A binder for the acyl carrier protein of oxytetracycline polyketide synthase faces a mixed surface, where exposed leucines sit among acidic and basic side chains. It has to cover the greasy parts without stranding a charge away from water.

The target sequence: MTTRELLSLDDLRRILREAAGDDDTVDIDGDILDTPFVELGFDSLAILETVSRVSREFSVALPDEVVERCDTPRAFLEDVNRTLTGV

The starting design, a 92-residue minibinder: SHRGLPFDEKLRIARRLFREAERAGVDEDEIEEAFYEIVDEFTLEQLRELYRAQRRVGYLIKREDPRKAFLIDLFLRLMERRIRELRRERRQ

Modelled complex:
């Protein structure tokens, strides 16, 4: 049994898709890394849901400033993975 | 009945309420009551996080949609009122 070490882009896509629900206007299957979450179609509830879901699934405490400083999937992945690795 | 749920699950419920409230023909009093009820399900710490996030992200969304702007402003007001209530209870 291996523990999950890092949040991958595929992990984030899965979680974002679940947070998007049935909203057909959200496109997360393409190149999303540098597109702000709000431009991808995510509101504050969906973004905070994503942060909370990642925190629970990966057993990582994420500071509430993550929503304020991580505008893009790339910034979010980097911030979460920095926390997971302790660096 | 939602108090025991994880934060992300409560947020999903609130998001569903927002989507229903955006639909035409929904009575504003019914919207306000539903928002009041869901706001009551969050802890003080959860409300502070949600309020901050809604202020930041909601500002960007308001530029595009007056209906969403109305709902965001209503939700912010109800959260702010509840935060003040919970702070008073903690001081007592």
């Amino acid at each position: 049994m291996t523990t999950r070490e890092l949040l991958s882009l595929d992990d984030l896509r899965r979680i974002l898709r679940e947070a998007a629900g049935d909203d057909d206007t959200v496109d997360i299957d393409g190149d999303i890394l540098d597109t702000p979450f709000v431009e991808l179609g995510f509101d504050s509830l969906a973004i905070l849901e994503t942060v909370s879901r990642v925190s629970r699934e990966f057993s990582v405490a994420l500071p509430d400033e993550v929503v304020e400083r991580c505008d893009t999937p790339r910034a979010f992945l980097e911030d979460v993975n920095r926390t997971l690795t302790g660096v | 009945s939602h108090r025991g749920l994880p934060f992300d699950e409560k947020l999903r419920i609130a998001r569903r309420l927002f989507r229903e409230a955006e639909r035409a023909g929904v009575d504003e009093d019914e919207i306000e009551e539903a928002f009041y009820e869901i706001v009551d399900e969050f802890t003080l710490e959860q409300l502070r996080e949600l309020y901050r996030a809604q202020r930041r992200v909601g500002y960007l969304i308001k530029r595009e949609d007056p209906r969403k702007a109305f709902l965001i402003d209503l939700f912010l007001r109800l959260m702010e009122r509840r935060i003040r209530e919970l702070r008073r209870e903690r001081r007592q």

All structures and outcomes here are model predictions, and experiments might show different effects on binding. The binder meets the target mainly through its first and third helices. Each candidate edits the parent, the best design so far, and target residues are always labelled as such.

## Candidate 1: Two aromatic rings

What do Leu50 to Phe and Arg56 to Tyr do? On the third helix, Leu50 rests against target Leu45 and Leu48, while Arg56 hydrogen-bonds to the backbone of target Glu68.

Prediction: The candidate is far inferior by the score, with no reliable pose. Losing arginine beside an acid may hurt, though either ring could be responsible.

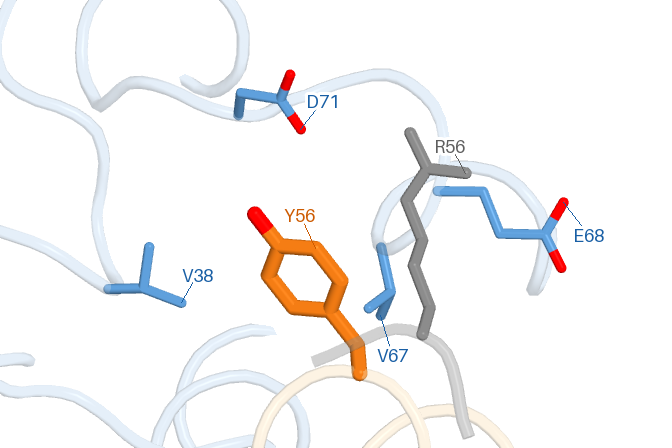
Arg56 to Tyr, overlaid on the parent's pose near target Val67 and Glu68, with the old side chain gray, the new one orange and the target blue. The close-ups each come from a single predicted structure, whose polar contacts are dashed; the text counts only contacts that most of the models share.

## Candidate 2: Aliphatic swaps

How do Leu50 to Ile and Val57 to Leu fare? Leu50 touches both target leucines, and Val57 meets target Asp43, Ser44 and Ile47.

Prediction: By the score this pair is far superior, and it becomes the parent. Ile50 keeps target Leu48, Leu57 touches target Ser44, and Gln54 gains target Leu45. Several other contacts disappear, so the gain is hard to explain, although leucine does suit a helix better than valine.

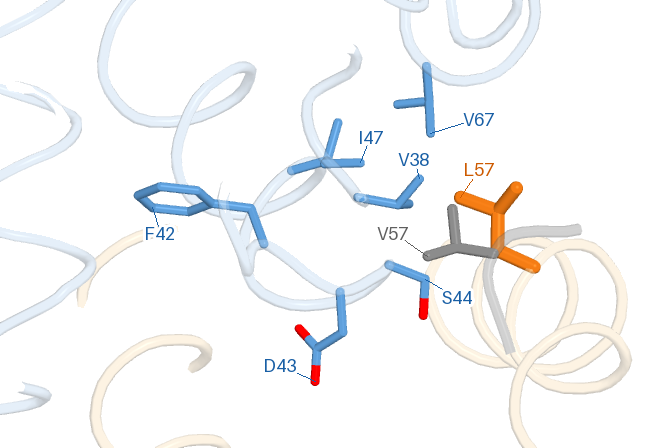
Val57 to Leu beside target Asp43, Ser44 and Ile47.

## Candidate 3: A ring and a charge

What follows from Phe7 to Leu and Arg12 to Glu? On the first helix, Phe7 touches target Leu48. Arg12 forms a salt bridge with target Glu49 but lies near target Arg53.

Prediction: No dependable pose emerges, and the score is far inferior. Facing target Glu49 with another acid may cost more than relieving the repulsion between arginines saves.

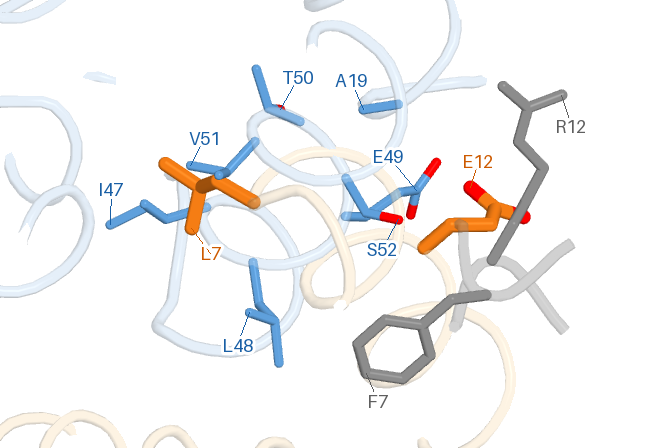
Phe7 to Leu and Arg12 to Glu, overlaid on the parent's pose near target Leu48 and Glu49.

## Candidate 4: Neighbors on the third helix

What about Glu49 to Leu with Ile50 to Phe? Binder Glu49 sits against target Asp64, and Ile50 against target Leu48.

Prediction: This one is superior by the score and takes over as parent. Leu49 touches target Leu48 and Asp64, while Phe50 and Leu57 reach target Leu45. Gln54 loses its hydrogen bond to target Ser44. The likely benefit is replacing an acid-acid contact with nonpolar packing. Phe50 is tolerated here, which casts suspicion on Tyr56 in candidate 1.

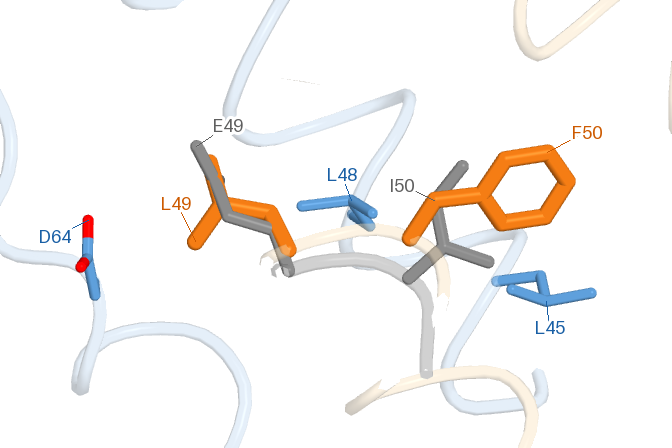
Glu49 to Leu and Ile50 to Phe with target Leu45, Leu48 and Asp64.

## Candidate 5: Moving a positive charge

How does the first helix take Leu11 to Lys and Arg15 to Leu? Leu11 lies against target Leu48 and Glu49. Arg15 pairs with that glutamate and hydrogen-bonds to the backbone of target Ala19.

Prediction: The score marks it far inferior, and the pose is uncertain. Plausibly both edits hurt, one putting charge against a leucine and the other removing polar anchors.

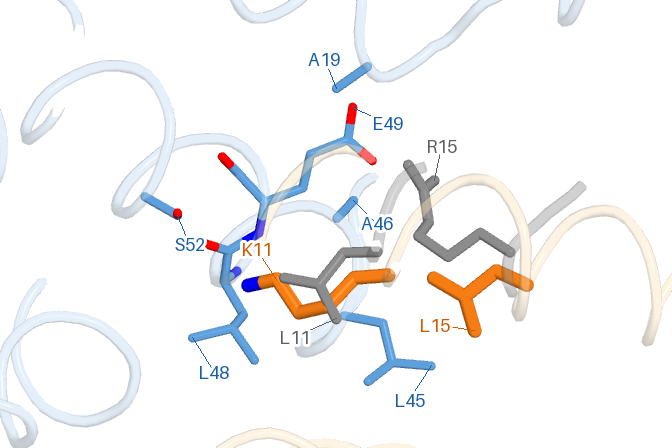
Leu11 to Lys and Arg15 to Leu, overlaid on the parent's pose near target Ala19, Leu48 and Glu49.

## Candidate 6: One longer, one shorter

What comes of Ala53 to Glu and Leu57 to Val? Ala53 nestles against target Ser44 and Leu48, and Leu57 now meets target Asp43 and Leu45.

Prediction: Lacking a credible pose, the candidate is far inferior by the score. Valine held a pose in the starting design, so a bulky acid in alanine's place is the likelier cause.

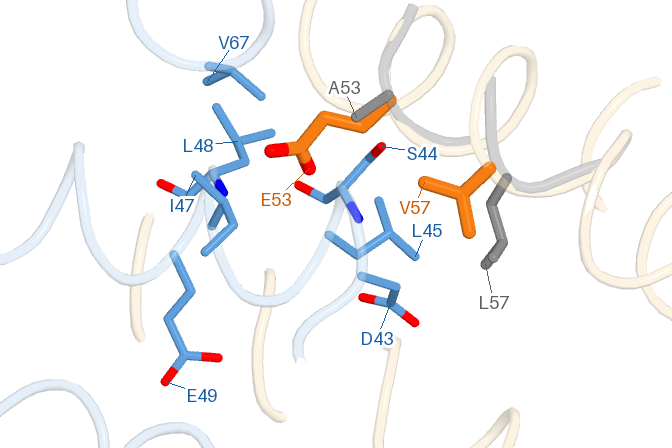
Ala53 to Glu and Leu57 to Val, overlaid on the parent's pose near target Ser44, Leu45 and Leu48.

## Candidate 7: A tyrosine and two amides

Where do Asp8 to Tyr, Arg52 to Gln and Leu57 to Gln lead? Asp8 forms a salt bridge with target Arg56, Arg52 forms one with target Glu68, and Leu57 touches target Asp43 and Leu45.

Prediction: The result is inferior by the score. Tyr8 spreads across target Glu49, Ser52, Arg53 and Arg56, and Gln57 hydrogen-bonds to target Asp43, but Gln52 loses touch. These gains probably cannot repay the lost charge pairs and leucine contact.

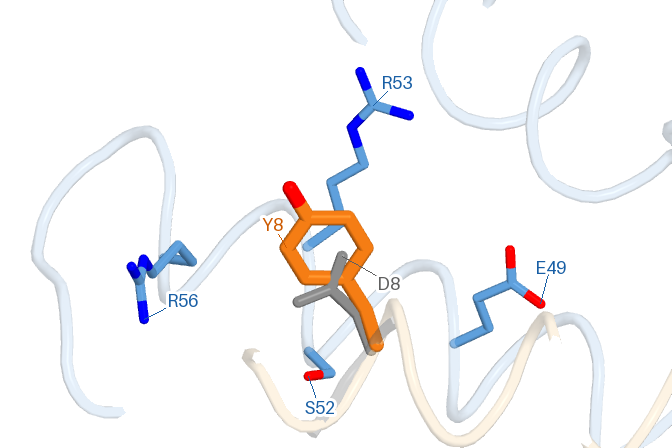
Asp8 to Tyr among target Glu49, Ser52, Arg53 and Arg56.

## Candidate 8: Tyrosine and arginine

What is the effect of His2 to Tyr and Leu49 to Arg? His2, in the opening loop, has no lasting target contact. Leu49 touches target Leu48 and Asp64.

Prediction: It scores as inferior to the parent. Tyr2 stays clear, while Arg49 pairs with target Asp64, gives up target Leu48, and the pose shifts. Covering that leucine seems to matter more than matching the charge.

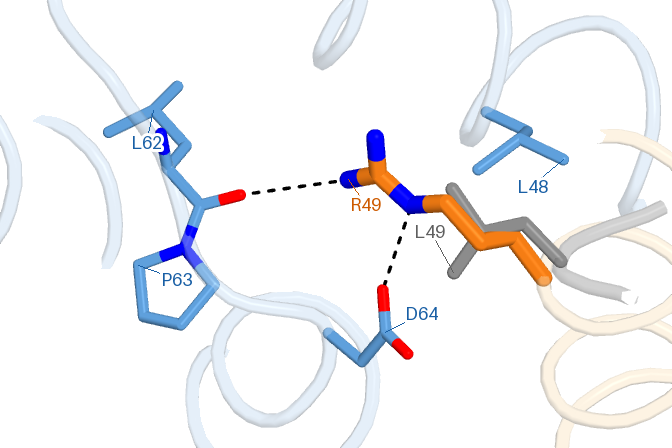
Leu49 to Arg near target Leu48 and Asp64.

## Candidate 9: Tryptophan and lysine

How do Leu11 to Trp and Arg52 to Lys compare with the parent? Leu11 meets target Leu48 and Glu49, and Arg52 pairs with target Glu68.

Prediction: They are far inferior by the score, and no pose can be trusted. Tryptophan may be too large, and lysine keeps the charge but lacks arginine's broad hydrogen-bonding group.

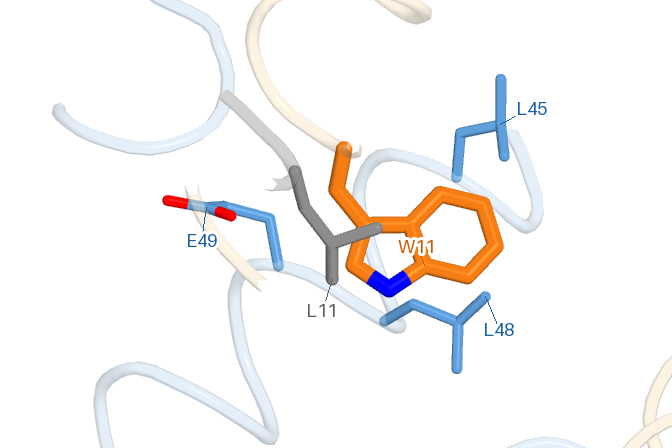
Leu11 to Trp near target Leu45, Leu48 and Glu49.

## Candidate 10: Amides a turn apart

What happens with Ala53 to Gln and Arg56 to Asn? Both original residues touch target Ser44, and Ala53 also touches target Leu48.

Prediction: A far inferior score comes with an unsettled pose. Even a neutral side chain may crowd position 53, and asparagine lacks arginine's reach and charge.

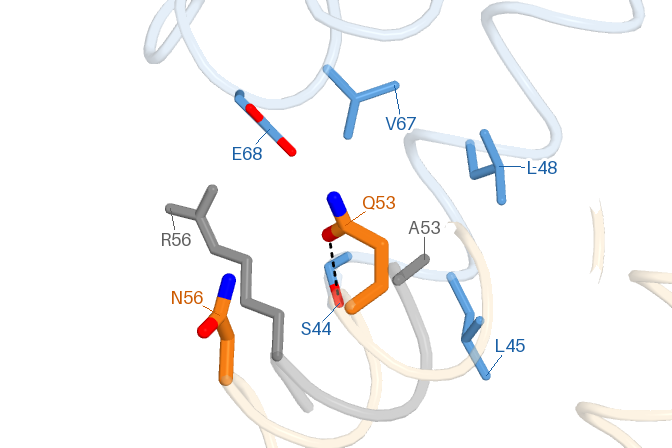
Ala53 to Gln and Arg56 to Asn near target Ser44, Leu48 and Glu68.

## Candidate 11: Larger side chains on both helices

What do Asp8 to Glu and Leu57 to Tyr bring? Asp8 contacts target Ser52, Arg53 and Arg56, while Leu57 rests on target Asp43 and Leu45.

Prediction: The pair proves inferior by the score. Glu8 keeps the salt bridge, and Tyr57 reaches target Val38, Ile47 and the Cys70 backbone. However, the pose shifts, and Pro6, Phe7 and Glu9 lose contacts. The extra bulk may displace the first helix.

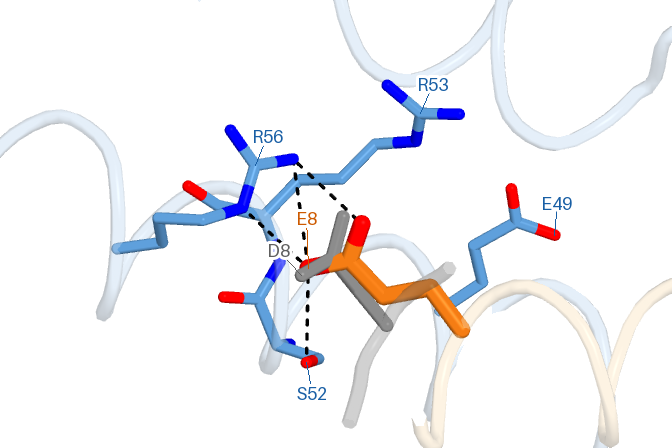
Asp8 to Glu beside target Ser52, Arg53 and Arg56.

## Candidate 12: Lysine, methionine and glutamate

How do Arg19 to Lys, Gln54 to Met and Leu60 to Glu play out? Gln54 lies against target Leu45, and the other two make no consistent target contact.

Prediction: Superior by the score, this becomes the parent. Met54 keeps target Leu45, Glu60 hydrogen-bonds to the side chain and backbone of target Ser44, and Lys19 only grazes target Asp23. A greasier partner for the leucine and a new polar anchor could both contribute.

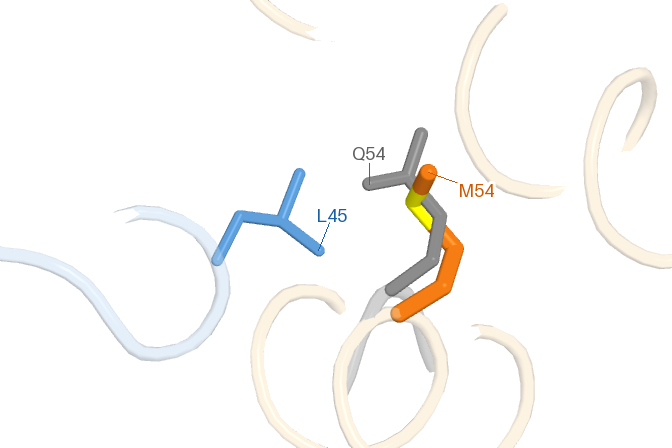
Gln54 to Met against target Leu45.

## Candidate 13: Two arginines

Do Tyr36 to Arg and Glu64 to Arg matter? Tyr36 is on the second helix and Glu64 in a loop, neither in regular contact with the target.

Prediction: The score is essentially unchanged, so the parent stays. Neither arginine engages the target, which probably explains the tie.

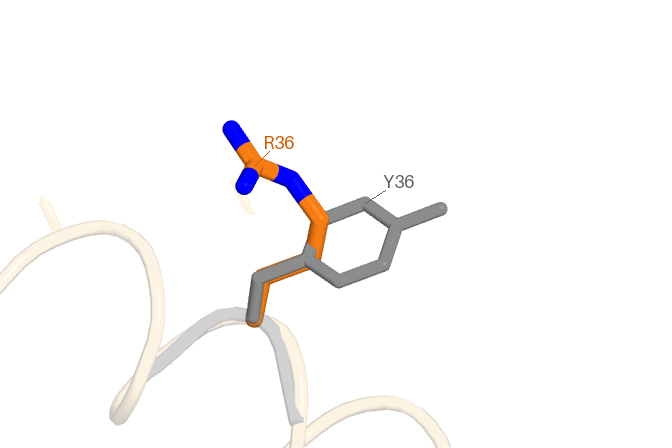
Tyr36 to Arg, with no target residue close enough to draw.

## Candidate 14: Two glycines and a lysine

What about Gly4 to Asp, Gly58 to Ala and Lys68 to Ala? They lie in the opening loop, third helix and fourth helix, all without persistent target contacts.

Prediction: This candidate is far inferior by the score and has no convincing pose. Target contacts cannot explain that, though replacing a glycine might disturb the binder's own fold.

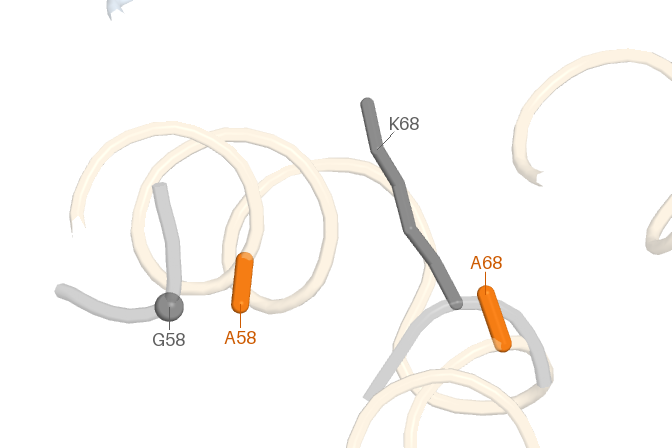
Gly58 to Ala and Lys68 to Ala, overlaid on the parent's pose, with no target residue close enough to draw.

## Candidate 15: From basic to nonpolar

What results from Lys19 to Leu and Arg52 to Ile? Lys19 brushes target Asp23, while Arg52 now bridges target Asp64 and Glu68.

Prediction: The pose becomes unreliable and the score far inferior. Isoleucine cannot pair with either acid, making it the stronger suspect.

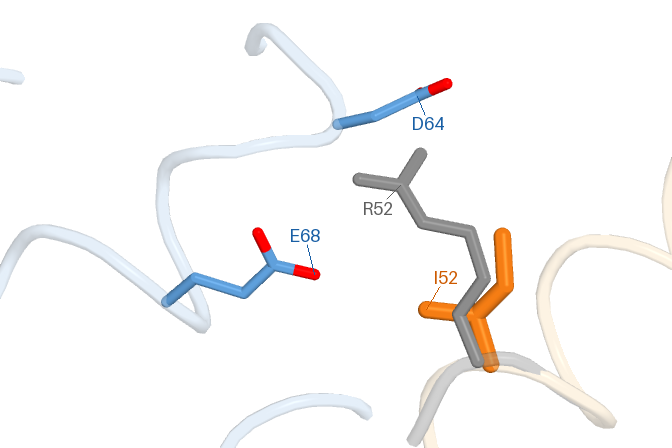
Arg52 to Ile, overlaid on the parent's pose near target Asp64 and Glu68.

## Candidate 16: Valine and asparagine

How do Ala53 to Val and Met79 to Asn turn out? Ala53 touches target Leu48, and Met79, on the fourth helix, has no stable target contact.

Prediction: By the score it is far inferior, with no well-defined pose. Even valine may be too big at position 53, although Asn79 could also weaken the fold.

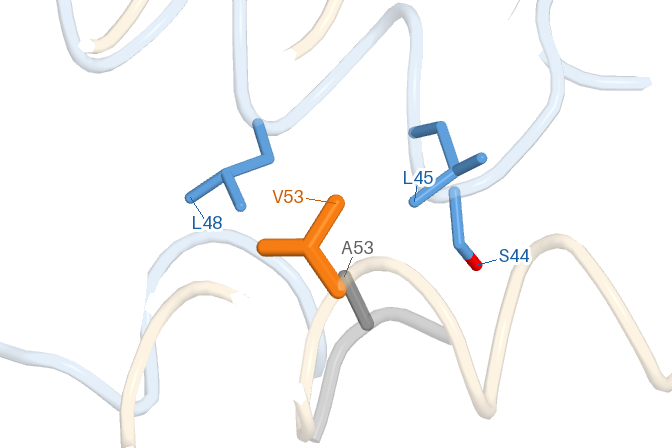
Ala53 to Val, overlaid on the parent's pose near target Ser44, Leu45 and Leu48.

## What this target wants

The best design is candidate 12, far superior to the start by the score and with a confidently predicted interface. It carries Lys19, Leu49, Phe50, Met54, Leu57 and Glu60.

Its sequence: SHRGLPFDEKLRIARRLFKEAERAGVDEDEIEEAFYEIVDEFTLEQLRLFYRAMRRLGYEIKREDPRKAFLIDLFLRLMERRIRELRRERRQ

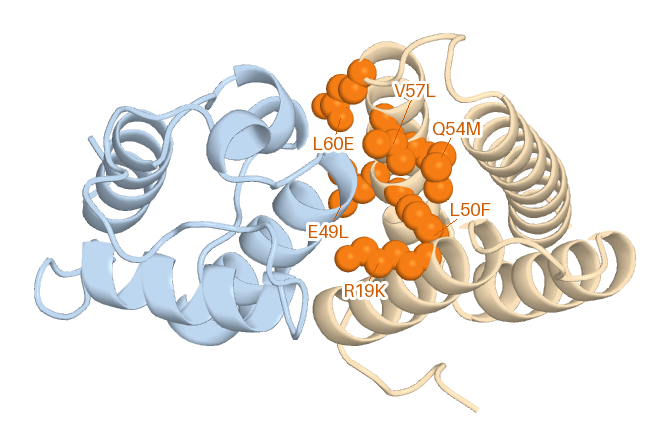
The final complex, with the target pale blue, the binder pale orange and side chains that differ from the start as orange spheres.

The predictions favor nonpolar cover for the target's exposed leucines. Binder Phe50, Met54 and Leu57 surround target Leu45, while Phe7, Leu11, Leu49 and a small Ala53 meet target Leu48.

Around that center they favor matched polar partners. Binder Arg12 and Arg15 pair with target Glu49, Asp8 and Glu9 with target Arg56, and Arg52 with target Asp64 and Glu68. Binder Arg56 and Glu60 hydrogen-bond to target Ser44.

Since edits came in groups, single-position lessons are inferences. Still, the predictions argue against enlarging binder Ala53, placing charge at binder positions 11 or 49, adding large rings at 11 or 57, and replacing the interface arginines. Even residues that never touch the target may not be free to change.